Shaping a nanobody against a ketosteroid isomerase-related protein

The target was a ketosteroid isomerase-related protein from Actinomycetes. Its binding site spread over helices, strands and connecting loops, and mixed charged side chains with hydrophobic ones. Every structure described here was modelled, and every binding outcome was a prediction rather than a measurement.

Target sequence: MTERDHGVAGPREIVERLRRGLLGEAGAVEFTEDAVYETPFALPGMARRFTGRAAIQRHLADRAAEGMRAALDIREAVATIYDTTDPEVVAFEFDLSGVRSENAAALAGTPFRFTSSIGVLRARDGQIAHWRDFPNFLGGAEAAGALPRLAALLGGQTMP

Starting nanobody sequence: QVQLVESGGGLVQPGGSLRLSCAASGISISSASAGWYRQAPGKQRELVARSAGGDPPEYADSVKGRFTISRDNDKSTVYLQMNSLKPEDTAVYYCNIRKIRYYDLGVIDSWGQGTQVTVSS

The two are predicted to dock like this:
């Protein structure tokens, strides 16, 4: 008998809470103590795996403070959620749109839209137990005006 | 501003051990790539160990099985445990922290000032 049978949030509701978090709503998503968060498509030199609630929360807080808010003023987030044969697991896409901020230099003030990530998420006890997150670094770099930086990272040495 | 301060170097006999520390300030290292490099007199700086979190660490062949890179994210500190030290390990050891921000891809690439390790009879 799964925790889902006792009225705890399932993976679809958890993804909806993640979506609201992208728009700035505080608070609603918890990880299991032993949760795993992975980003298998992260660029070379980026961390790709975090184990445990504290490590994951610190990483995601750092991303929220550093990344998207620097160049992109997100005004809309849309989730497309796909059920799987396992009732504790969903796949999903997030599409983001809004206006480029002053940190987008010559692109500031212009609209943007892109699919920001695909994910596969397992819920346990109303919490995230495993999340494989596939951020769209190409689309994100294009939206943020960072394609020249992406090209340099892919074409040059990232270490001395 | 990002600052890296290495400590733990010194003089040690062959076969001995040292633990190097690199304290980072002005940056969260939880998602950063952290590395140790060394430079002996007259030689180019070479990679000793690197950890990007989640992946197995990378080590130079000459130190595998003897050195271990680790980190404590709560203390913003990266470590290099060096066991079974040899005279060939004598060098200045440098800490490197590299972080690439999501989407705008800004790069932080910071180096410490180095700490001397001397292995001699």

Residues are numbered sequentially along each chain, not by an antibody scheme. Of the nanobody's three binding loops, CDR1 began beside target Phe50, Arg58 and Asp62, while CDR3 reached target residues including Met46, Phe137 and Leu153. Each design was made from the running best, initially this starting sequence.

The Ser30Ile variant, in CDR1, was built first and was predicted to be the stronger binder. Serine had rested against target Arg58 and hydrogen-bonded to Asp62. Isoleucine gave up that bond but lay against target Phe50 and Ala55 as well as Arg58, suggesting that added nonpolar contact repaid the loss. This design became the running best.

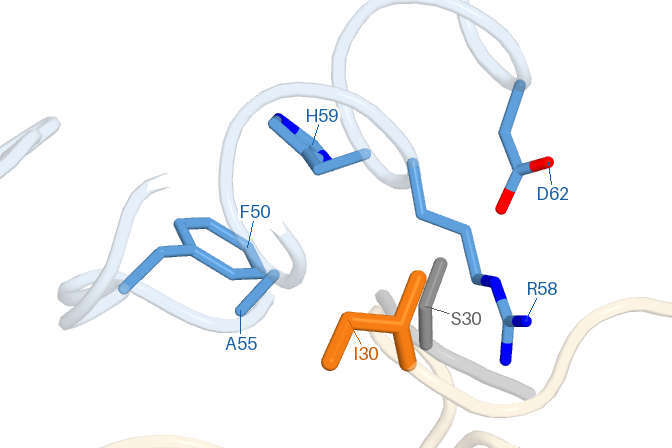
Ser30Ile beside target Phe50, Ala55, Arg58 and Asp62, with the old side chain gray, the new one orange and target residues blue. Each close-up shows one of several predicted models, with close polar atoms joined by dashes; the text goes by what most predictions agree on, which may be fewer bonds.

The design combining Ser31Arg in CDR1 with Arg101Phe and Tyr103Ile in CDR3, set against the running best, was predicted to bind far more weakly. Ser31 had grazed the target, Arg101 had lain against target Glu66, and Tyr103 had hydrogen-bonded to target Arg63. The variant could not be placed reliably on the target, so the cause was unclear. All three mutations were dropped.

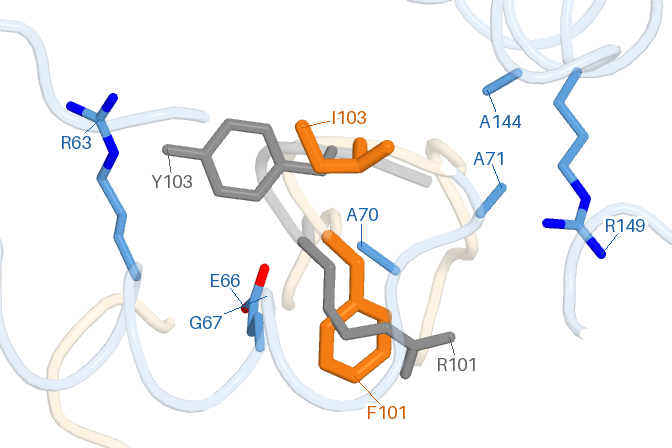
Tyr103Ile and Arg101Phe with target Arg63, Glu66, Ala70 and Arg149.

Judged against the running best, Ser31Leu alone greatly diminished predicted binding. Serine had sat at the edge of contact with target Ala47, Phe50, His59 and Asp62, and leucine gave no dependable model. There may have been room only for a small residue, which would also fit the arginine result. Serine stayed.

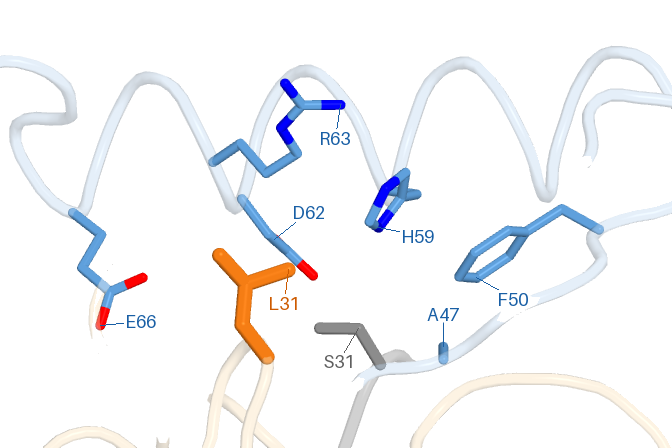
Ser31Leu among target Ala47, Phe50, His59 and Asp62.

For Arg98Gln in CDR3, predicted binding was down. Arginine had reached the target's C-terminal tail, bonding to the backbone of Thr158 and touching Met159 and Pro160. The shorter glutamine only brushed Thr158. Losing those contacts without gaining others probably explained the decline, and the mutation was set aside.

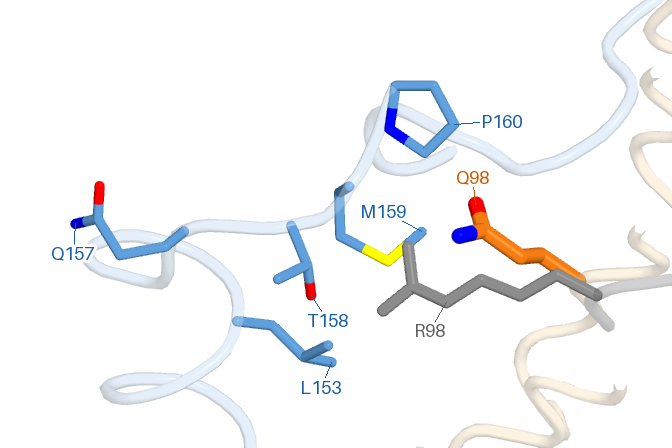
Arg98Gln near target Thr158, Met159 and Pro160.

The binder with Gly53Arg in CDR2 was a far weaker predicted hit than the running best. Glycine had skimmed target Ala47, Arg48 and Arg49, and arginine left no trustworthy complex. Bulk, charge repulsion or the loss of glycine's backbone freedom could each have been responsible. Glycine was retained.

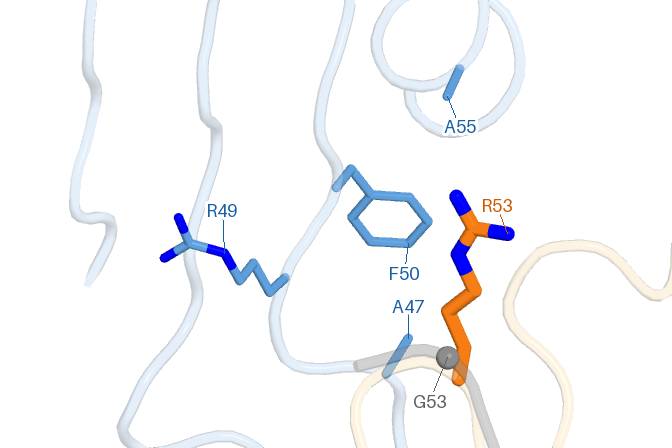
Gly53Arg beside target Ala47, Arg49, Phe50 and Ala55.

The Lys99Gly variant, in CDR3, was built next and was computed to be much the weaker binder. Lysine had formed salt bridges with target Asp62 and Glu66, two acids about a helical turn apart. Glycine removed that charge pairing and may also have loosened the loop. The model found no convincing binding arrangement, and lysine stayed.

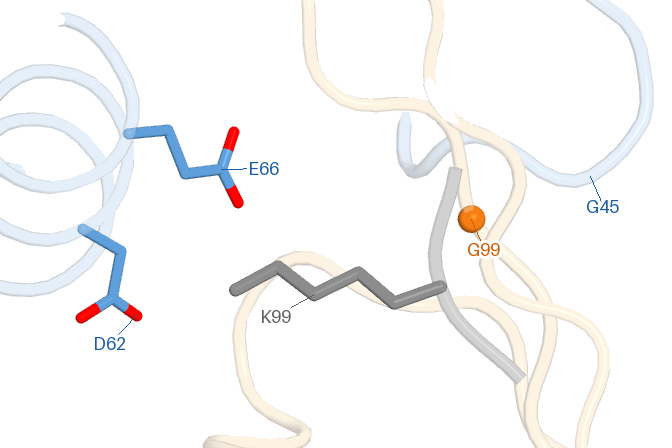
Lys99Gly with target Gly45, Asp62 and Glu66.

The CDR3 variant carrying Arg98Ser, Ile100Leu and Tyr102Leu, compared with the running best, was expected to bind far more weakly. Arg98 had held the target's tail, Ile100 had touched target Met46 and Leu153, and Tyr102 had nestled against target Met46, Arg63 and Phe137. With three contact residues changed and no reliable complex to inspect, the loss could not be assigned to any one. None was kept.

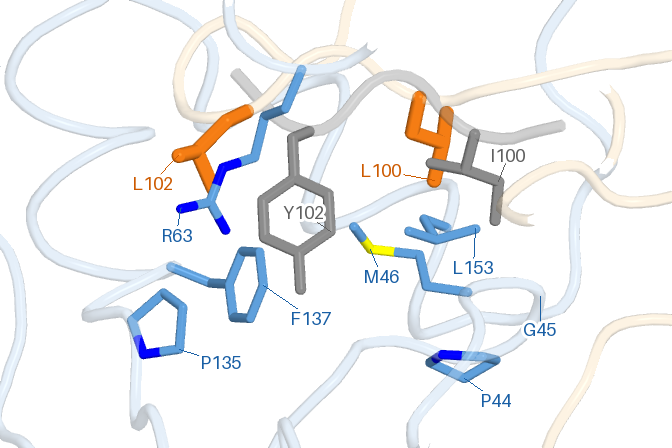
Tyr102Leu and Ile100Leu among target Met46, Arg63, Phe137 and Leu153.

Judged against the running best, Ile30Gly, Arg98Tyr and Tyr102Ser together diminished predicted binding. Glycine surrendered isoleucine's contacts in CDR1. In CDR3, Tyr98 met target Met46 instead of the tail, while Ser102 traded the ring's packing for a side-chain hydrogen bond to target Glu66. Binder Leu105 also lost target Leu43 and Leu153. Gains elsewhere apparently fell short of replacing the lost packing, and the design was discarded.

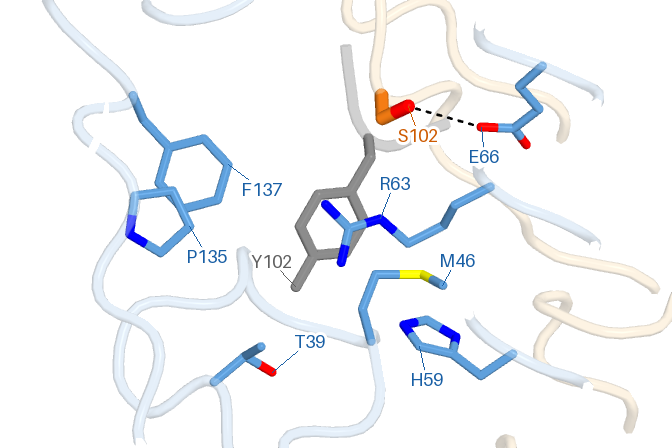
Tyr102Ser with target Met46, Arg63, Glu66 and Phe137.

For Gly54Ser in CDR2, predicted binding was sharply up. Glycine had made only glancing contact with target Arg49. Serine settled along the target strand from Arg49 to Thr51, forming a backbone-to-backbone hydrogen bond with Arg49 and bonding to both the backbone and side chain of Thr51. Its small hydroxyl side chain seemed well suited to fastening the loop to this strand. Binder Ala52 also gained contact with target Ala47, and binder Ser31 a hydrogen bond to target Asp62. Gly54Ser joined Ser30Ile in the running best.

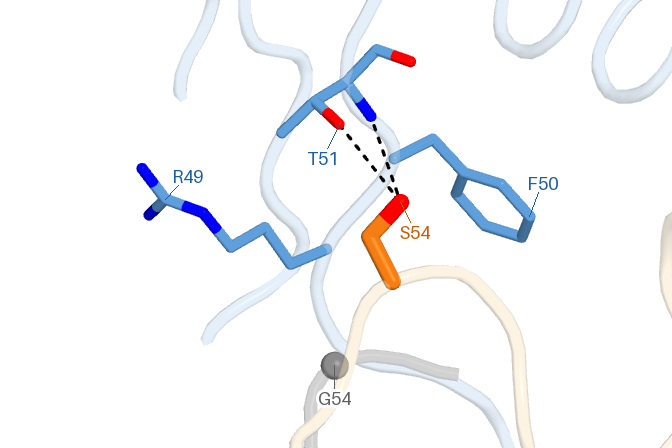
Gly54Ser alongside target Arg49, Phe50 and Thr51.

The binder with Ala52Pro, also in CDR2, was a much weaker predicted hit. Proline lost alanine's contact with target Ala47, and binder Ile30 and Ser31 both lost interactions with target His59. Proline restricts the backbone, so it may have reshaped CDR2 and displaced neighbouring CDR1. Alanine stayed.

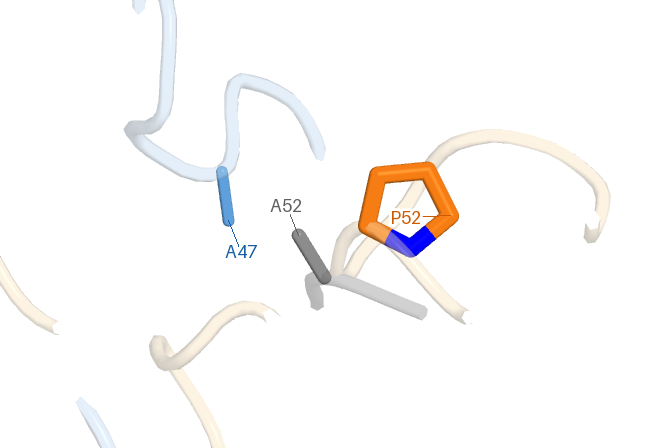
Ala52Pro next to target Ala47.

A variant with Gly53Leu in CDR2 and Tyr102Lys and Asp104Val in CDR3 was built from the running best, and was predicted to be by far the weaker binder. Gly53 had lain close to the target strand, Tyr102 against target Met46, Arg63 and Phe137, and the backbone of Asp104 had bonded to target Arg149. No credible complex emerged. The earlier Gly53Arg result made Gly53Leu a suspect, though this design could not isolate it. All three were dropped.

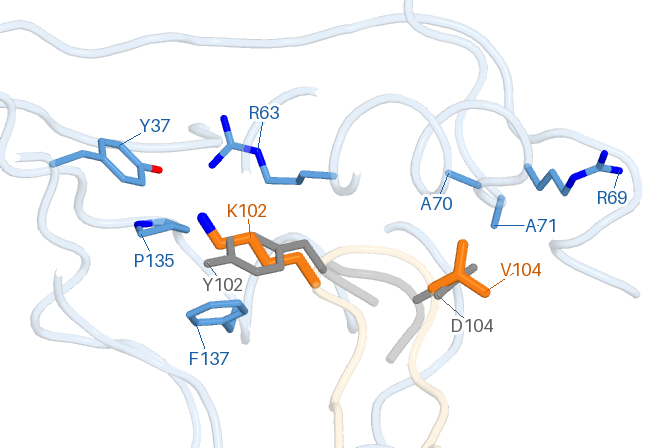
Tyr102Lys and Asp104Val with target Arg63, Ala70, Pro135 and Phe137.

The Val107Thr variant in CDR3, set against the running best, was modelled as a roughly equivalent binder. Valine had only brushed target Leu153, and the similarly shaped but polar threonine made no lasting contact. Binder Arg101 gained a salt bridge to target Glu66, with no evident net benefit. The running best was unchanged.

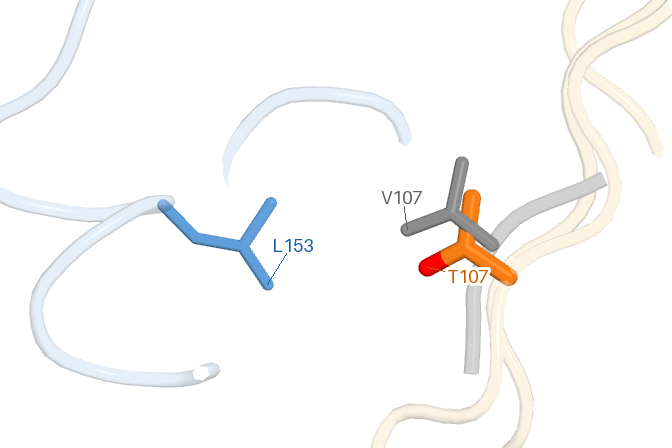
Val107Thr near target Leu153.

Judged against the running best, Ile30Val made little difference to predicted binding. Isoleucine by now touched target Phe50, Ala55, Arg58, His59 and Asp62, whereas the smaller valine kept Arg58 and His59. Packing against that part of the helix was apparently enough. Isoleucine was retained.

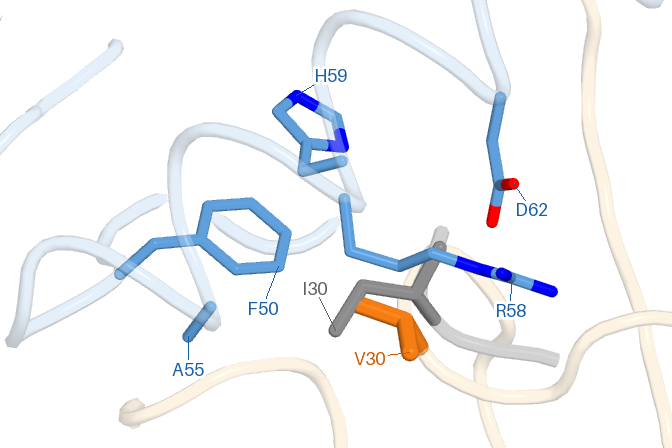
Ile30Val among target Phe50, Ala55, Arg58, His59 and Asp62.

For Ser28Leu in CDR1, predicted binding was essentially flat. Leucine leaned on target Asp62, which serine had scarcely reached, while binder Asn73 lost a backbone hydrogen bond to target Arg58. A hydrocarbon side chain probably had little to gain beside an acid, and it was not adopted.

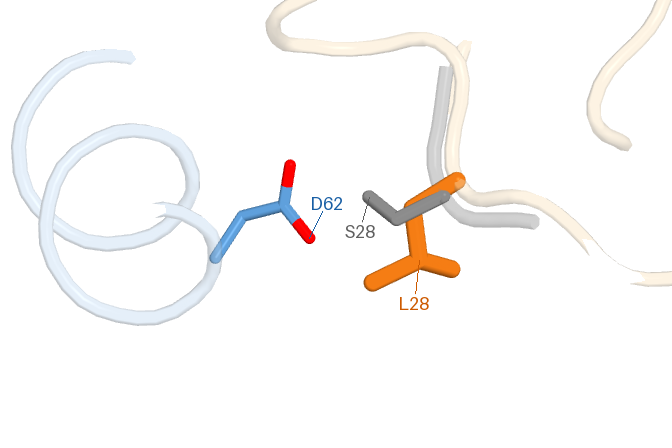
Ser28Leu beside target Asp62.

The binder with Tyr102Lys alone was predicted to be a hit comparable to the running best. Lysine gave up tyrosine's contacts with target Met46 and Phe137, lay along Arg63 and Pro135, and formed a salt bridge with Asp133. That bridge may have offset both the lost packing and the nearby positive charge of Arg63. Tyrosine stayed, but the result suggested that lysine alone had not caused the earlier triple mutant's decline.

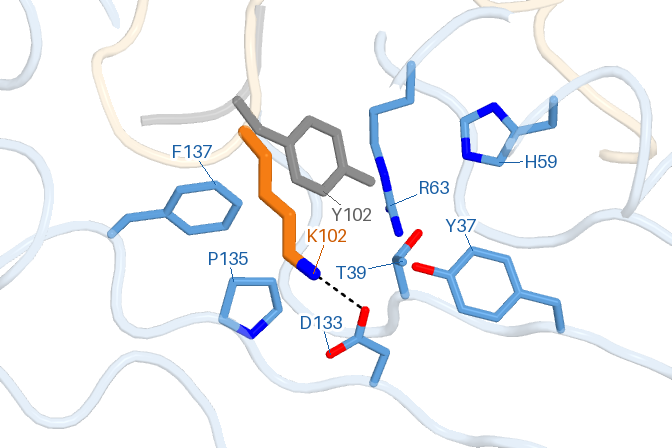
Tyr102Lys with target Arg63, Asp133, Pro135 and Phe137.

The CDR3 variant with Arg98Tyr, Gly106Glu and Ile108Thr was built from the running best and was predicted to be the stronger binder. Arg98 by this stage only grazed target Leu153 and Gln157, whereas tyrosine rested on target Gly45. Glu106, like the glycine before it, hardly reached target Arg149, and position 108 had no persistent contact before or after. Binder Arg101 moved away from target Arg149 and met Ala70, while binder Tyr103 gained target Phe114. Better packing and less charge repulsion were plausible contributors, but no single mutation could take the credit. All three were carried forward.

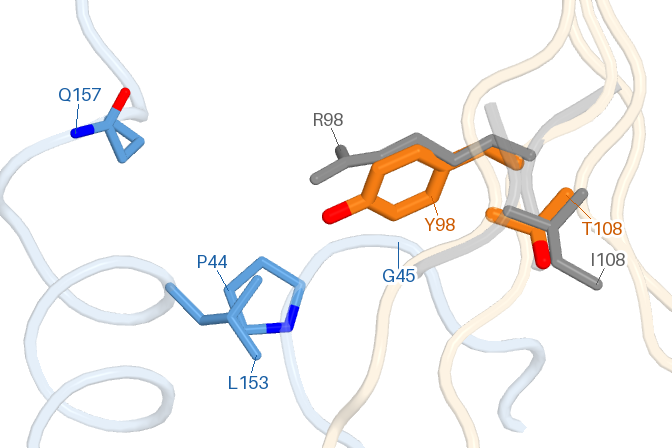
Arg98Tyr and Ile108Thr with target Pro44, Gly45, Leu153 and Gln157.

The Ile30Tyr variant, set against this new running best, was computed to bind about equally well. Tyrosine kept contact with target Arg58 and Asp62 but lost Phe50, Ala55 and His59, while binder Ser31 gained hydrogen bonds to the same helix. The position seemed to accept several shapes that could lie against Arg58. Isoleucine stayed.

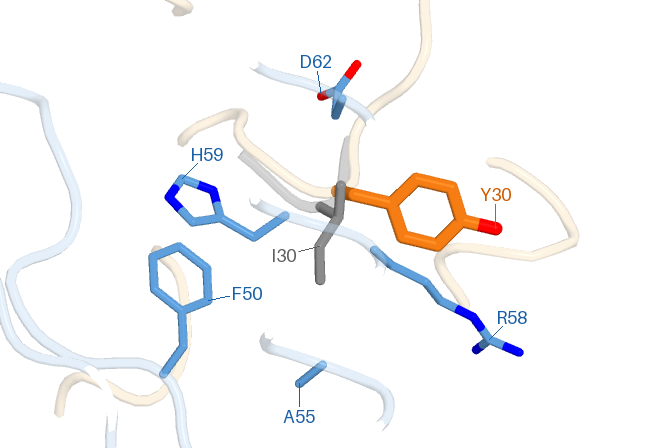
Ile30Tyr among target Phe50, Ala55, Arg58, His59 and Asp62.

The best design overall carried Ser30Ile, Gly54Ser, Arg98Tyr, Gly106Glu and Ile108Thr. It was predicted to bind far better than the starting nanobody, and its interface was modelled with confidence.

Final sequence: QVQLVESGGGLVQPGGSLRLSCAASGISIISASAGWYRQAPGKQRELVARSAGSDPPEYADSVKGRFTISRDNDKSTVYLQMNSLKPEDTAVYYCNIYKIRYYDLEVTDSWGQGTQVTVSS

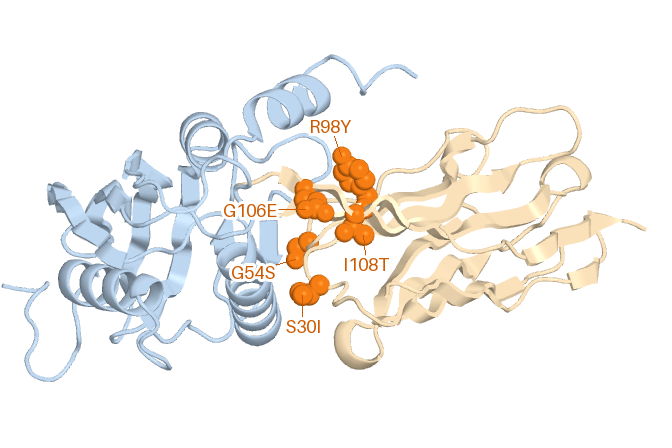
The whole final complex, with the target pale blue, the binder pale orange and side chains that differ from the start shown as orange spheres.

Against this target, the predictions favored a binder that engaged with all three loops. In CDR1, that meant a side chain at position 30 able to pack against target Arg58, with isoleucine, valine and tyrosine all serving, and a small polar Ser31 bonding to target His59 and Asp62. In CDR2, it meant Ser54 hydrogen-bonding along the target strand at Arg49 and Thr51, the largest predicted gain from one mutation.

In CDR3, the predictions favored a positive Lys99 facing target Asp62 and Glu66, along with Tyr98, Glu106 and Thr108 as a set. Hydrophobic Ile100, Tyr103 and Leu105 covered target Leu43, Met46, Phe137 and Leu153, although none was tested alone. Position 102 accepted either tyrosine's packing or lysine's salt bridge, and the changes at binder positions 28 and 107 mattered little. The predictions weighed most heavily against bulky residues at binder positions 31 and 53, proline at 52, and stripping the side chain from Lys99.